Improving a minibinder against a lectin-domain protein, one trial at a time

The target is a Ricin B lectin domain-containing protein from Talaromyces.

Target sequence: MSSVTTDDGRNTPTSSTVFDDPRGLEDYERPGLTNLGEPPSEGRTYIIRDSEAGLVLAVEEGVLNLLSQYTEDDGRIHWRCIRHHDGWYGFRNMGSGTLIGHNRQGQFVAQATNHADWEQFRVEHDPDGGYTLLVKRTDWFRFWLEPMVIDSNGQLVLAGARERGTVWKFIRVDNPI

Starting binder, a minibinder of 63 residues: QPRFDFDGFTNAELQRFLREYYRRRERLRERARNGDGGREDVREMERELEEFLRALLRAFRRQ

The two are predicted to dock like this:
Amino acid sequence: MSSVTTDDGRNTPTSSTVFDDPRGLEDYERPGLTNLGEPPSEGRTYIIRDSEAGLVLAVEEGVLNLLSQYTEDDGRIHWRCIRHHDGWYGFRNMGSGTLIGHNRQGQFVAQATNHADWEQFRVEHDPDGGYTLLVKRTDWFRFWLEPMVIDSNGQLVLAGARERGTVWKFIRVDNPI
Amino acid sequence: QPRFDFDGFTNAELQRFLREYYRRRERLRERARNGDGGREDVREMERELEEFLRALLRAFRRQ
């Protein structure tokens, strides 16, 4: 059944479509998706929305939270994508000026203003659309990645390296002013 | 079991670990100066640095 849809010429220019969308150019044919967002790009500003419940990352009075109700022009939910000189991603809140990071208790916070180890992420495409955020964890001589998840209490926490992270959509803010 | 144990490493490897100690100490000091981490997290990392250095010095003495 799915092989029939791939015959629609999606794979005819195979190499030219790899970087846009794993299944094709546009999402208008994908059931249940209204705004896929885009891959986060340095210098752009995004609303970061979880794919399942539609909760958005925000900083409220210095606290990293998830909001279920929001207006799209609210600076508390706007995140500028930045890159560390080593190529690692970071996300700075436009309202607070602070970066998503983690603490030693395995919780995600937004208290740092400098893009150091605790605020460095890899962004990985999820096969079903969207992106997972994997934070850099370091030991003295190595690093590994651990995903950010929303736990059963609605808290943003580290999960195990083999666990699937929360899937996020990066929704561009066209007028971040 | 000690948190850090450097038995069996060559002198060259121990020197590399010492350079890593100084690099991490500098990063921690910068984070503390900038206020980018909670005080308890900084204290825990300071203790870890001390444990690392102590273990490393023990290994050098066994050379």

Every structure and every binding outcome below is a prediction computed from models, not a laboratory measurement, and whether any of these designs really binds is unknown.

1. Gly38 to Thr: a worse binder, by prediction. Gly38 sits in the loop between the binder's two helices, where it only grazed the target's Gln111. The variant could not be placed reliably on the target, so nothing can be read about contacts made by Thr38. Size may be the reason, since threonine brings a branched side chain to a spot where glycine had none. The starting design remained the incumbent.

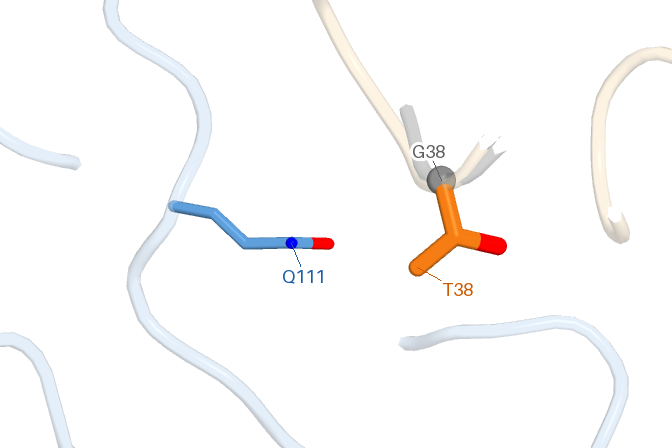
Gly38 to Thr, laid onto the earlier design's pose, with the old side chain in gray, the new one in orange and the target's Gln111 in blue. Throughout, dashed lines are the polar contacts of just the one model drawn; the text follows the consensus of the predictions, so the two can differ.

2. Following Glu48 to Asp, this binder was predicted to bind the target less tightly than the incumbent. Glu48 lies on helix 2 and formed a salt bridge with the target's Arg104. Aspartate keeps the negative charge but is shorter, so reach may have been the difficulty. That stays a guess, because the model did not settle on a dependable position for the variant. The starting design was kept.

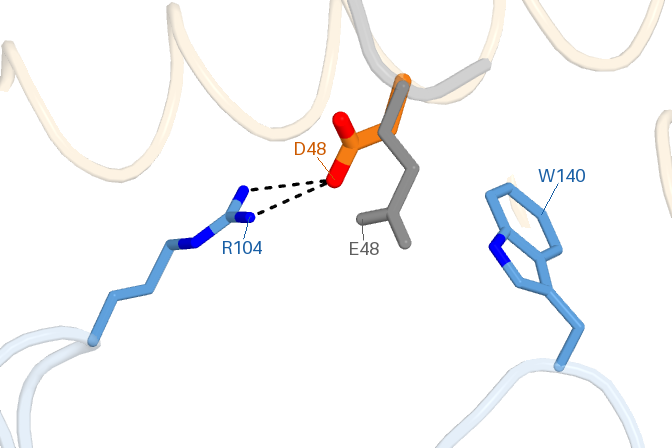
Glu48 to Asp, shown with the target's Arg104 and Trp140.

3. The predicted effect of Arg3 to Tyr on binding was detrimental. Arg3 is in the loop that leads into helix 1, and in the starting design it had no lasting contact with the target. The replacement exchanged a flexible, positively charged side chain for an aromatic one, and the resulting pose was too uncertain to interpret. The contacts do not explain this result. The incumbent was still the starting design.

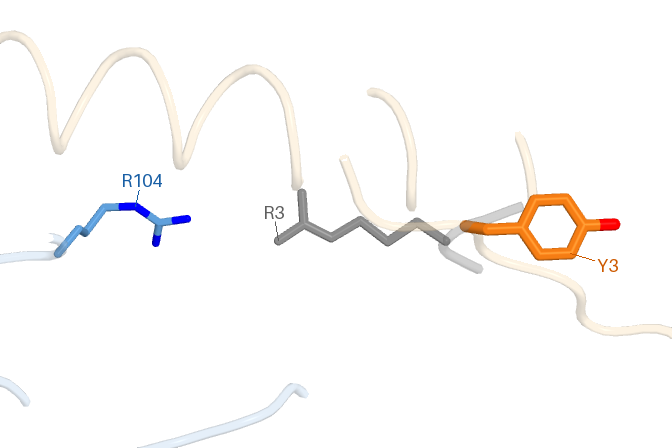
Arg3 to Tyr, laid onto the earlier design's pose, with the target's Arg104.

4. The affinity predicted for Glu20 to Pro trails that of the incumbent. Glu20 is on helix 1, where its side chain lay against the target's Phe141. Proline commonly disrupts a helix when placed within one, and that is the likeliest reason here: the damage may have been to the binder's own shape as much as to one contact. No trustworthy pose was available to test the idea. The starting design stood.

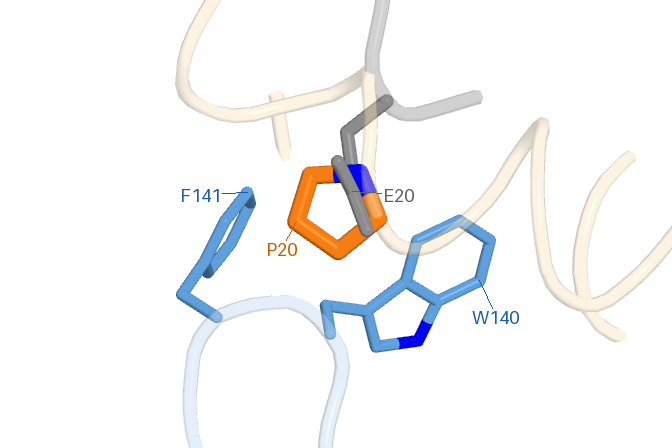
Glu20 to Pro, laid onto the earlier design's pose, with the target's Trp140 and Phe141.

5. Glu48 to Ile: a worse binder, by prediction. This is the helix 2 position from trial 2, whose glutamate paired with the target's Arg104. Isoleucine has no charge, so it cannot form that salt bridge. The lost charge is probably only part of the story, since Asp48 kept it and was also predicted to be worse. The variant's own contacts could not be resolved, and the starting design was retained.

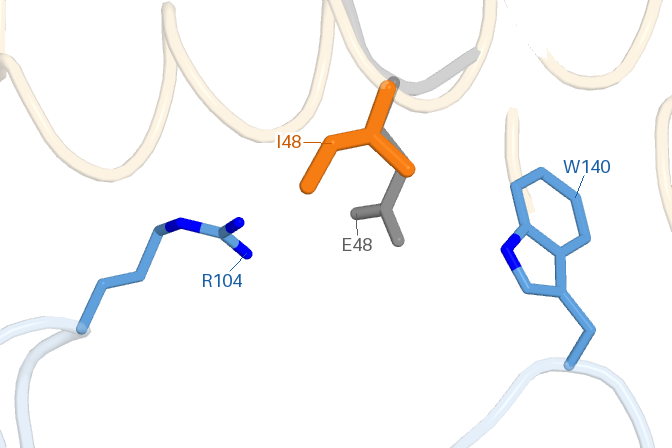
Glu48 to Ile, laid onto the earlier design's pose, with the target's Arg104 and Trp140.

6. Following Phe4 to Tyr, Gly37 to Ala, Gly38 to Ser and Glu48 to Asp together, this binder was predicted to bind the target more tightly than the incumbent. Tyr4, in the loop before helix 1, still lay against the target's Trp140 and added a hydrogen bond to it. In the loop between the helices, Ala37 rested on Trp118 and its backbone hydrogen-bonded to Gln111, while Ser38 touched Gln111 only lightly, as Gly38 had. Asp48 kept the salt bridge with Arg104, so the shorter acid can reach it in this setting. Elsewhere, Asp36 of the binder lost a hydrogen bond to the backbone of the target's Asn114. The added polar contacts may have helped, but the four replacements cannot be credited separately. This design became the incumbent.

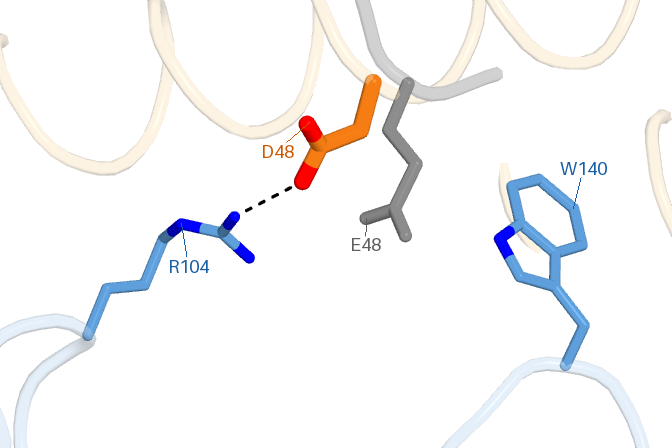
Glu48 to Asp, as modelled in this trial, with the target's Arg104 and Trp140.

7. The predicted effect of Arg27 to Glu on binding was favorable. Arg27, on helix 1, had a salt bridge with the target's Asp117 in the starting design but hardly met it in the incumbent. Glu27 lay against the target's Ala116 and Asp117, even though that put two negative charges close together. Around it, the binder's Arg23 formed a salt bridge with Asp117, and Arg24 gained a hydrogen bond to Thr138. Some contacts were lost, including the one between the binder's Tyr21 and Trp140. The gain may therefore owe more to the rearranged neighbors than to Glu27's own charge. The variant was carried forward.

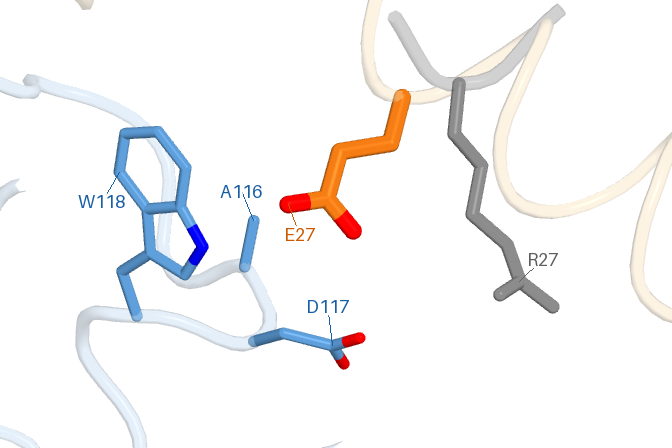
Arg27 to Glu, with the target's Ala116, Asp117 and Trp118.

8. The affinity predicted for Tyr21 to Arg trails that of the incumbent by a wide margin. Tyr21 is on helix 1 and made only slight contact with the target's Trp140. The replacement removed an aromatic ring and added a positive charge, and the model could no longer place the binder with any assurance. So slight a contact does not account for so large a predicted loss, and the cause remains open. The design from trial 7 was kept.

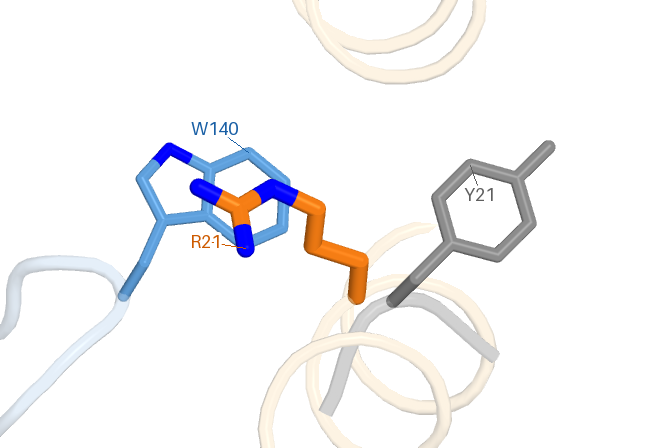
Tyr21 to Arg, laid onto the earlier design's pose, with the target's Trp140.

9. Leu49 to Tyr: a much worse binder, by prediction. Leu49 sits on helix 2 against the target's Trp140, and Tyr49 still lay there. The binder as a whole, however, shifted on the target. Glu44 no longer rested on Arg104, and Asp48 lost its salt bridge with that same residue. Tyrosine is bulkier than leucine, so crowding at Trp140 may have pushed helix 2 out of its earlier position. The incumbent did not change.

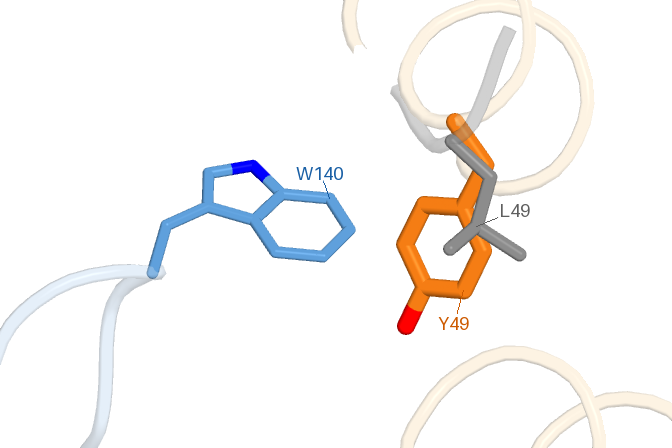
Leu49 to Tyr, with the target's Trp140.

10. Following Phe6 to Leu, this binder was predicted to bind the target more tightly than the incumbent. Phe6, in the loop before helix 1, had no lasting contact with the target, whereas Leu6 settled against the target's Phe141. Tyr21 regained its contact with Trp140, and Asp48 gained a hydrogen bond to Trp140. In exchange, Asp48 gave up its salt bridge with Arg104, and Met45 moved off that residue. A smaller nonpolar side chain may simply fit better beside Phe141. This variant became the incumbent.

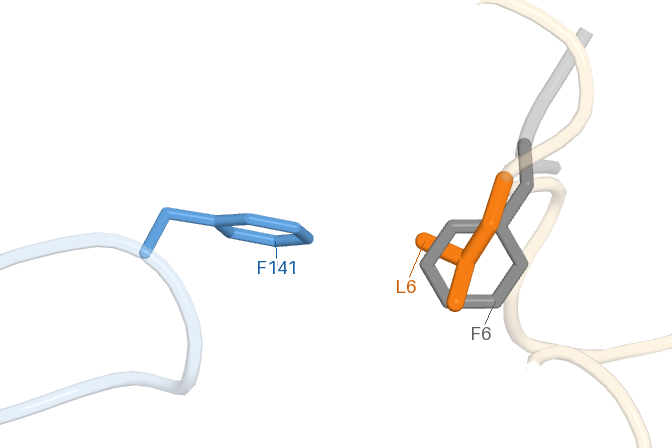
Phe6 to Leu, with the target's Phe141.

11. The predicted effect of Phe17 to Trp and Arg24 to Lys together on binding was neutral. Both positions are on helix 1. Trp17 stayed against the target's Phe141, as Phe17 had. Lys24 kept the hydrogen bond to Thr138 and the contact with Trp140, and added a salt bridge with Asp117, but lost Arg24's hydrogen bond to the backbone of Asp139. Each replacement preserved the character of the original, one aromatic and one positively charged, which may be why little changed overall. The design from trial 10 remained the incumbent, with Phe17 and Arg24 in place.

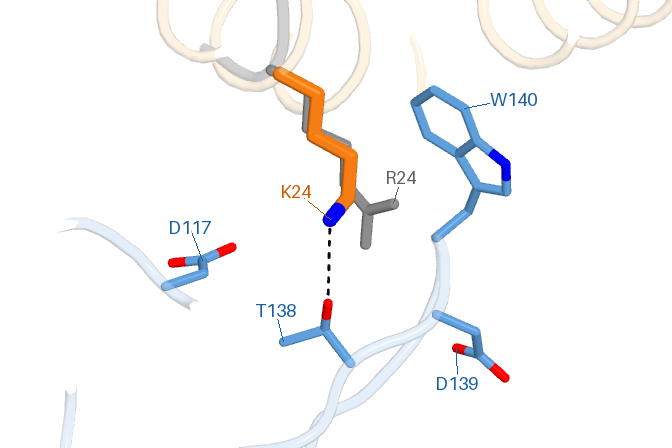
Arg24 to Lys, with the target's Asp117, Thr138, Asp139 and Trp140.

12. The affinity predicted for Glu20 to Asp, Glu30 to Phe, Glu44 to Asp and Phe52 to Ala together trails that of the incumbent by a wide margin. On helix 1, Glu20 had lain against the target's Trp140, and Glu30 had just reached Asn114. On helix 2, Glu44 had paired with Arg104, and Phe52 had covered part of Trp140. Alanine at 52 takes away an aromatic ring, a plausible contributor, but with four replacements and no dependable pose the loss cannot be apportioned. The incumbent was unchanged.

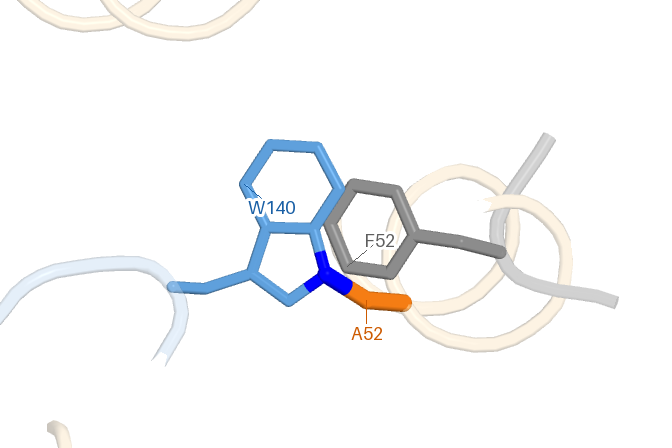
Phe52 to Ala, with the target's Trp140.

13. Arg31 to Glu: a much worse binder, by prediction. Arg31, near the end of helix 1, lay against the target's Trp118 and formed a salt bridge with Glu119. Glutamate reverses the charge, so attraction to Glu119 would become repulsion. This was the only replacement in the trial, which makes the inference fairly direct, although the variant's pose was too uncertain to show the clash itself. The incumbent was kept.

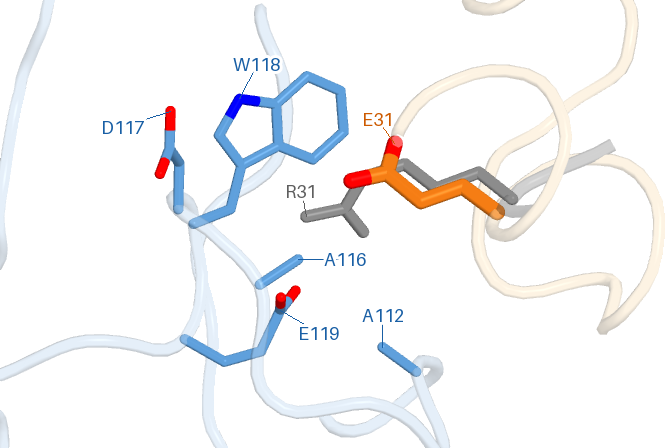
Arg31 to Glu, laid onto the earlier design's pose, with the target's Ala112, Ala116, Asp117, Trp118 and Glu119.

14. Following Phe17 to His, Arg31 to His, Asp41 to Glu and Met45 to Arg together, this binder was predicted to bind the target far less tightly than the incumbent. Phe17 had met the target's Phe141, and Arg31 had paired with Glu119. Asp41, on helix 2, had hydrogen-bonded to Gln105 and to the backbone of Arg104, while its neighbor Met45 had rested on Trp118. An arginine at 45 would bring positive charge into the neighborhood of the target's Arg104, which may have hurt. The variant's contacts could not be read, and no single replacement can be blamed. The incumbent stood.

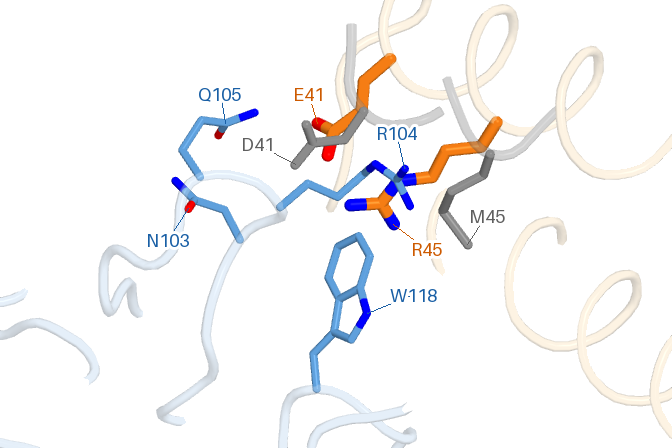
Asp41 to Glu and Met45 to Arg, laid onto the earlier design's pose, with the target's Asn103, Arg104, Gln105 and Trp118.

15. The predicted effect of Leu6 to Ala and Asp41 to Gly together on binding was strongly detrimental. Leu6 had covered the target's Phe141, and Asp41 had held Gln105 and the backbone of Arg104 through hydrogen bonds. Alanine offers less nonpolar surface, and glycine has no side chain with which to make those bonds. Both losses are plausible causes, but the trial does not separate them, and no firm pose emerged. The design from trial 10 was retained.

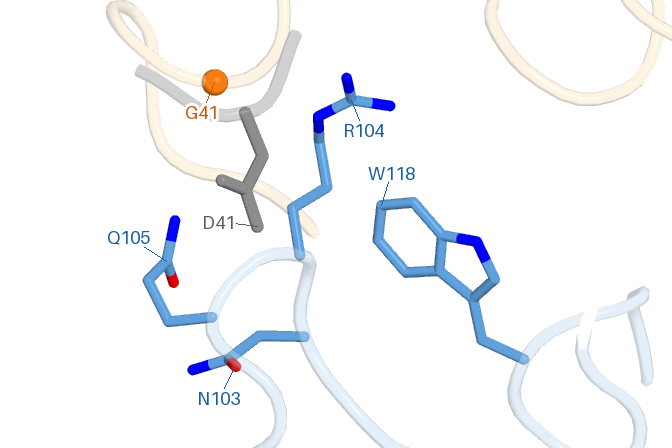
Asp41 to Gly, laid onto the earlier design's pose, with the target's Asn103, Arg104, Gln105 and Trp118.

16. The affinity predicted for Leu49 to Phe trails that of the incumbent by a wide margin. As with Tyr49 in trial 9, the new ring still lay against the target's Trp140. The costs appeared elsewhere: Glu20 left Trp140, the backbone of Gly35 lost its hydrogen bond to Gln111, and Asp36 lost one to the backbone of Thr113. Glu27 did gain a hydrogen bond to the backbone of Asp117. Phenylalanine, like tyrosine, is larger than leucine, so crowding again fits the result. The incumbent did not change.

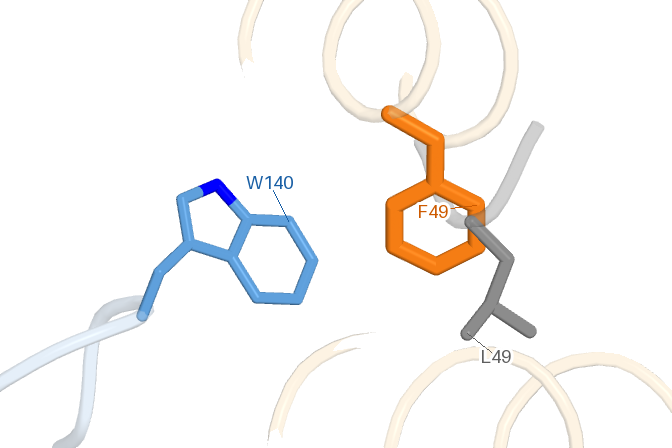
Leu49 to Phe, with the target's Trp140.

17. Ala32 to Leu and Met45 to Ala together: a better binder, by prediction. Position 32, on helix 1, had no lasting contact with the target before or after. On helix 2, the smaller Ala45 lay against both Arg104 and Trp118, where Met45 had met only Trp118. At the other end of the interface, the binder's Arg3 formed a salt bridge with the target's Asp139 and lay on Trp140, and Tyr4 exchanged its hydrogen bond to Trp140 for one to Asp139. Glu20 and Tyr21 moved off Trp140. The new charge pairing at Asp139 may have helped, but the gain cannot be assigned to either replacement. This design became the incumbent.

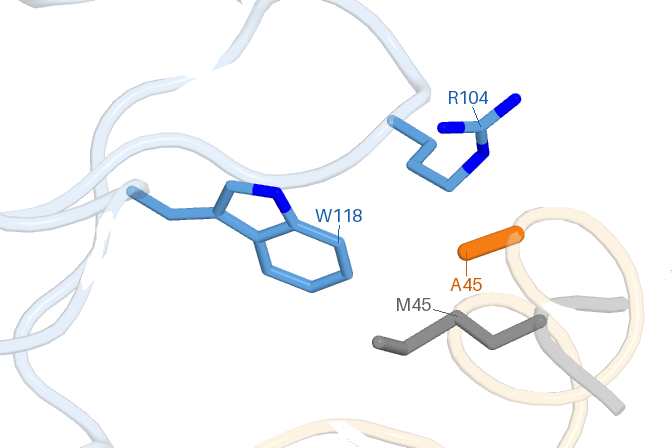
Met45 to Ala, with the target's Arg104 and Trp118.

18. Following Glu51 to Lys, this binder was predicted to bind the target less tightly than the incumbent. Glu51, on helix 2, had rested on the target's Trp140, and Lys51 scarcely reached it. Arg3 lost both its salt bridge with Asp139 and its contact with Trp140, and Phe9 came away from Phe141. The reversal from negative to positive charge may have mattered, though the contacts do not show what the new charge was opposing. The design from trial 17 was kept.

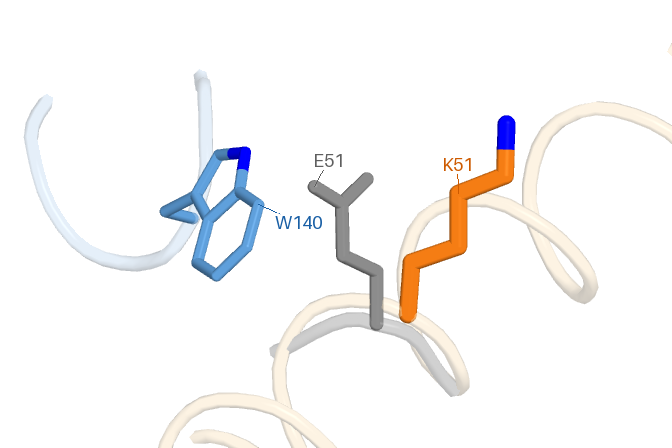
Glu51 to Lys, with the target's Trp140.

19. The predicted effect of Ala55 to Asp on binding was detrimental. Ala55, further along helix 2, lay against the target's Trp140, and so did Asp55. Even so, Arg3 again lost its contacts with Asp139 and Trp140, and Tyr4 lost its hydrogen bond to Asp139. A charged side chain is less at home than alanine against an aromatic ring, which may have unsettled this end of the interface. The incumbent was unchanged.

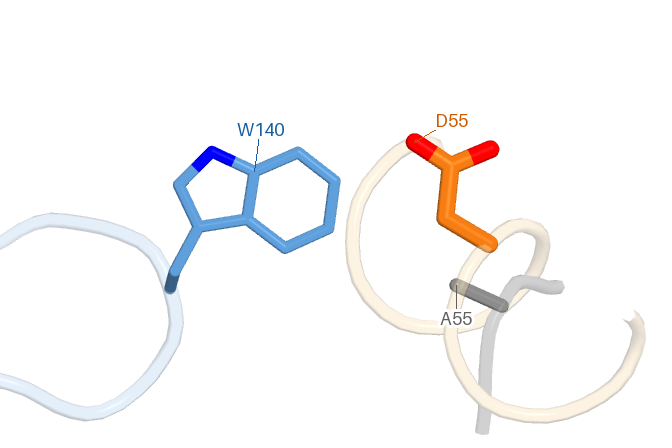
Ala55 to Asp, with the target's Trp140.

The best design overall was therefore the one from trial 17, predicted to bind far better than the starting design. It carries Tyr4, Leu6, Glu27, Leu32, Ala37, Ser38, Ala45 and Asp48.

Final binder: QPRYDLDGFTNAELQRFLREYYRRREELRERLRNGDASREDVREAERDLEEFLRALLRAFRRQ

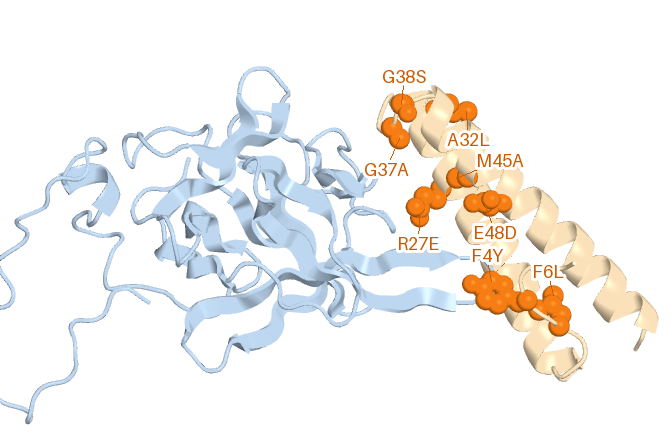
The whole final complex, with the target in pale blue, the binder in pale orange, and the side chains that differ from the starting design as orange spheres.

What this target wants from a binder, as far as the predictions go, is a different kind of side chain in each of three regions.

Around the target's Trp140 and Phe141, the predictions favor nonpolar and aromatic side chains of the right size. Leucine is favored at binder position 6 over phenylalanine, and at 49 over both tyrosine and phenylalanine. An aromatic residue suits position 17, where tryptophan in place of phenylalanine was neutral alongside a second replacement. Position 55 is better left as alanine than made aspartate, and 51 better left as glutamate than made lysine. Arg3 and Tyr4 add polar contacts with Asp139 in the final model.

Around Arg104, Gln105 and Trp118, helix 2 should present acids and a small residue. Asp41, Glu44 and Asp48 all meet Arg104 in the final model. Aspartate at 48 was predicted to be worse alone but was part of a better group, so its value seems to depend on its surroundings. Alanine at 45 came in with a favorable pair.

Near the acidic Asp117 and Glu119, positive charge is favored at positions 23 and 31, and reversing it at 31 was predicted to be very costly. Glu27 is a reminder that this rule is not absolute.

The things to avoid are proline within helix 1, arginine at position 21, threonine at 38, and extra bulk at 49. Changes tested only in groups, such as those at 41, 44 and 52, deserve single-replacement trials before anyone leans on them.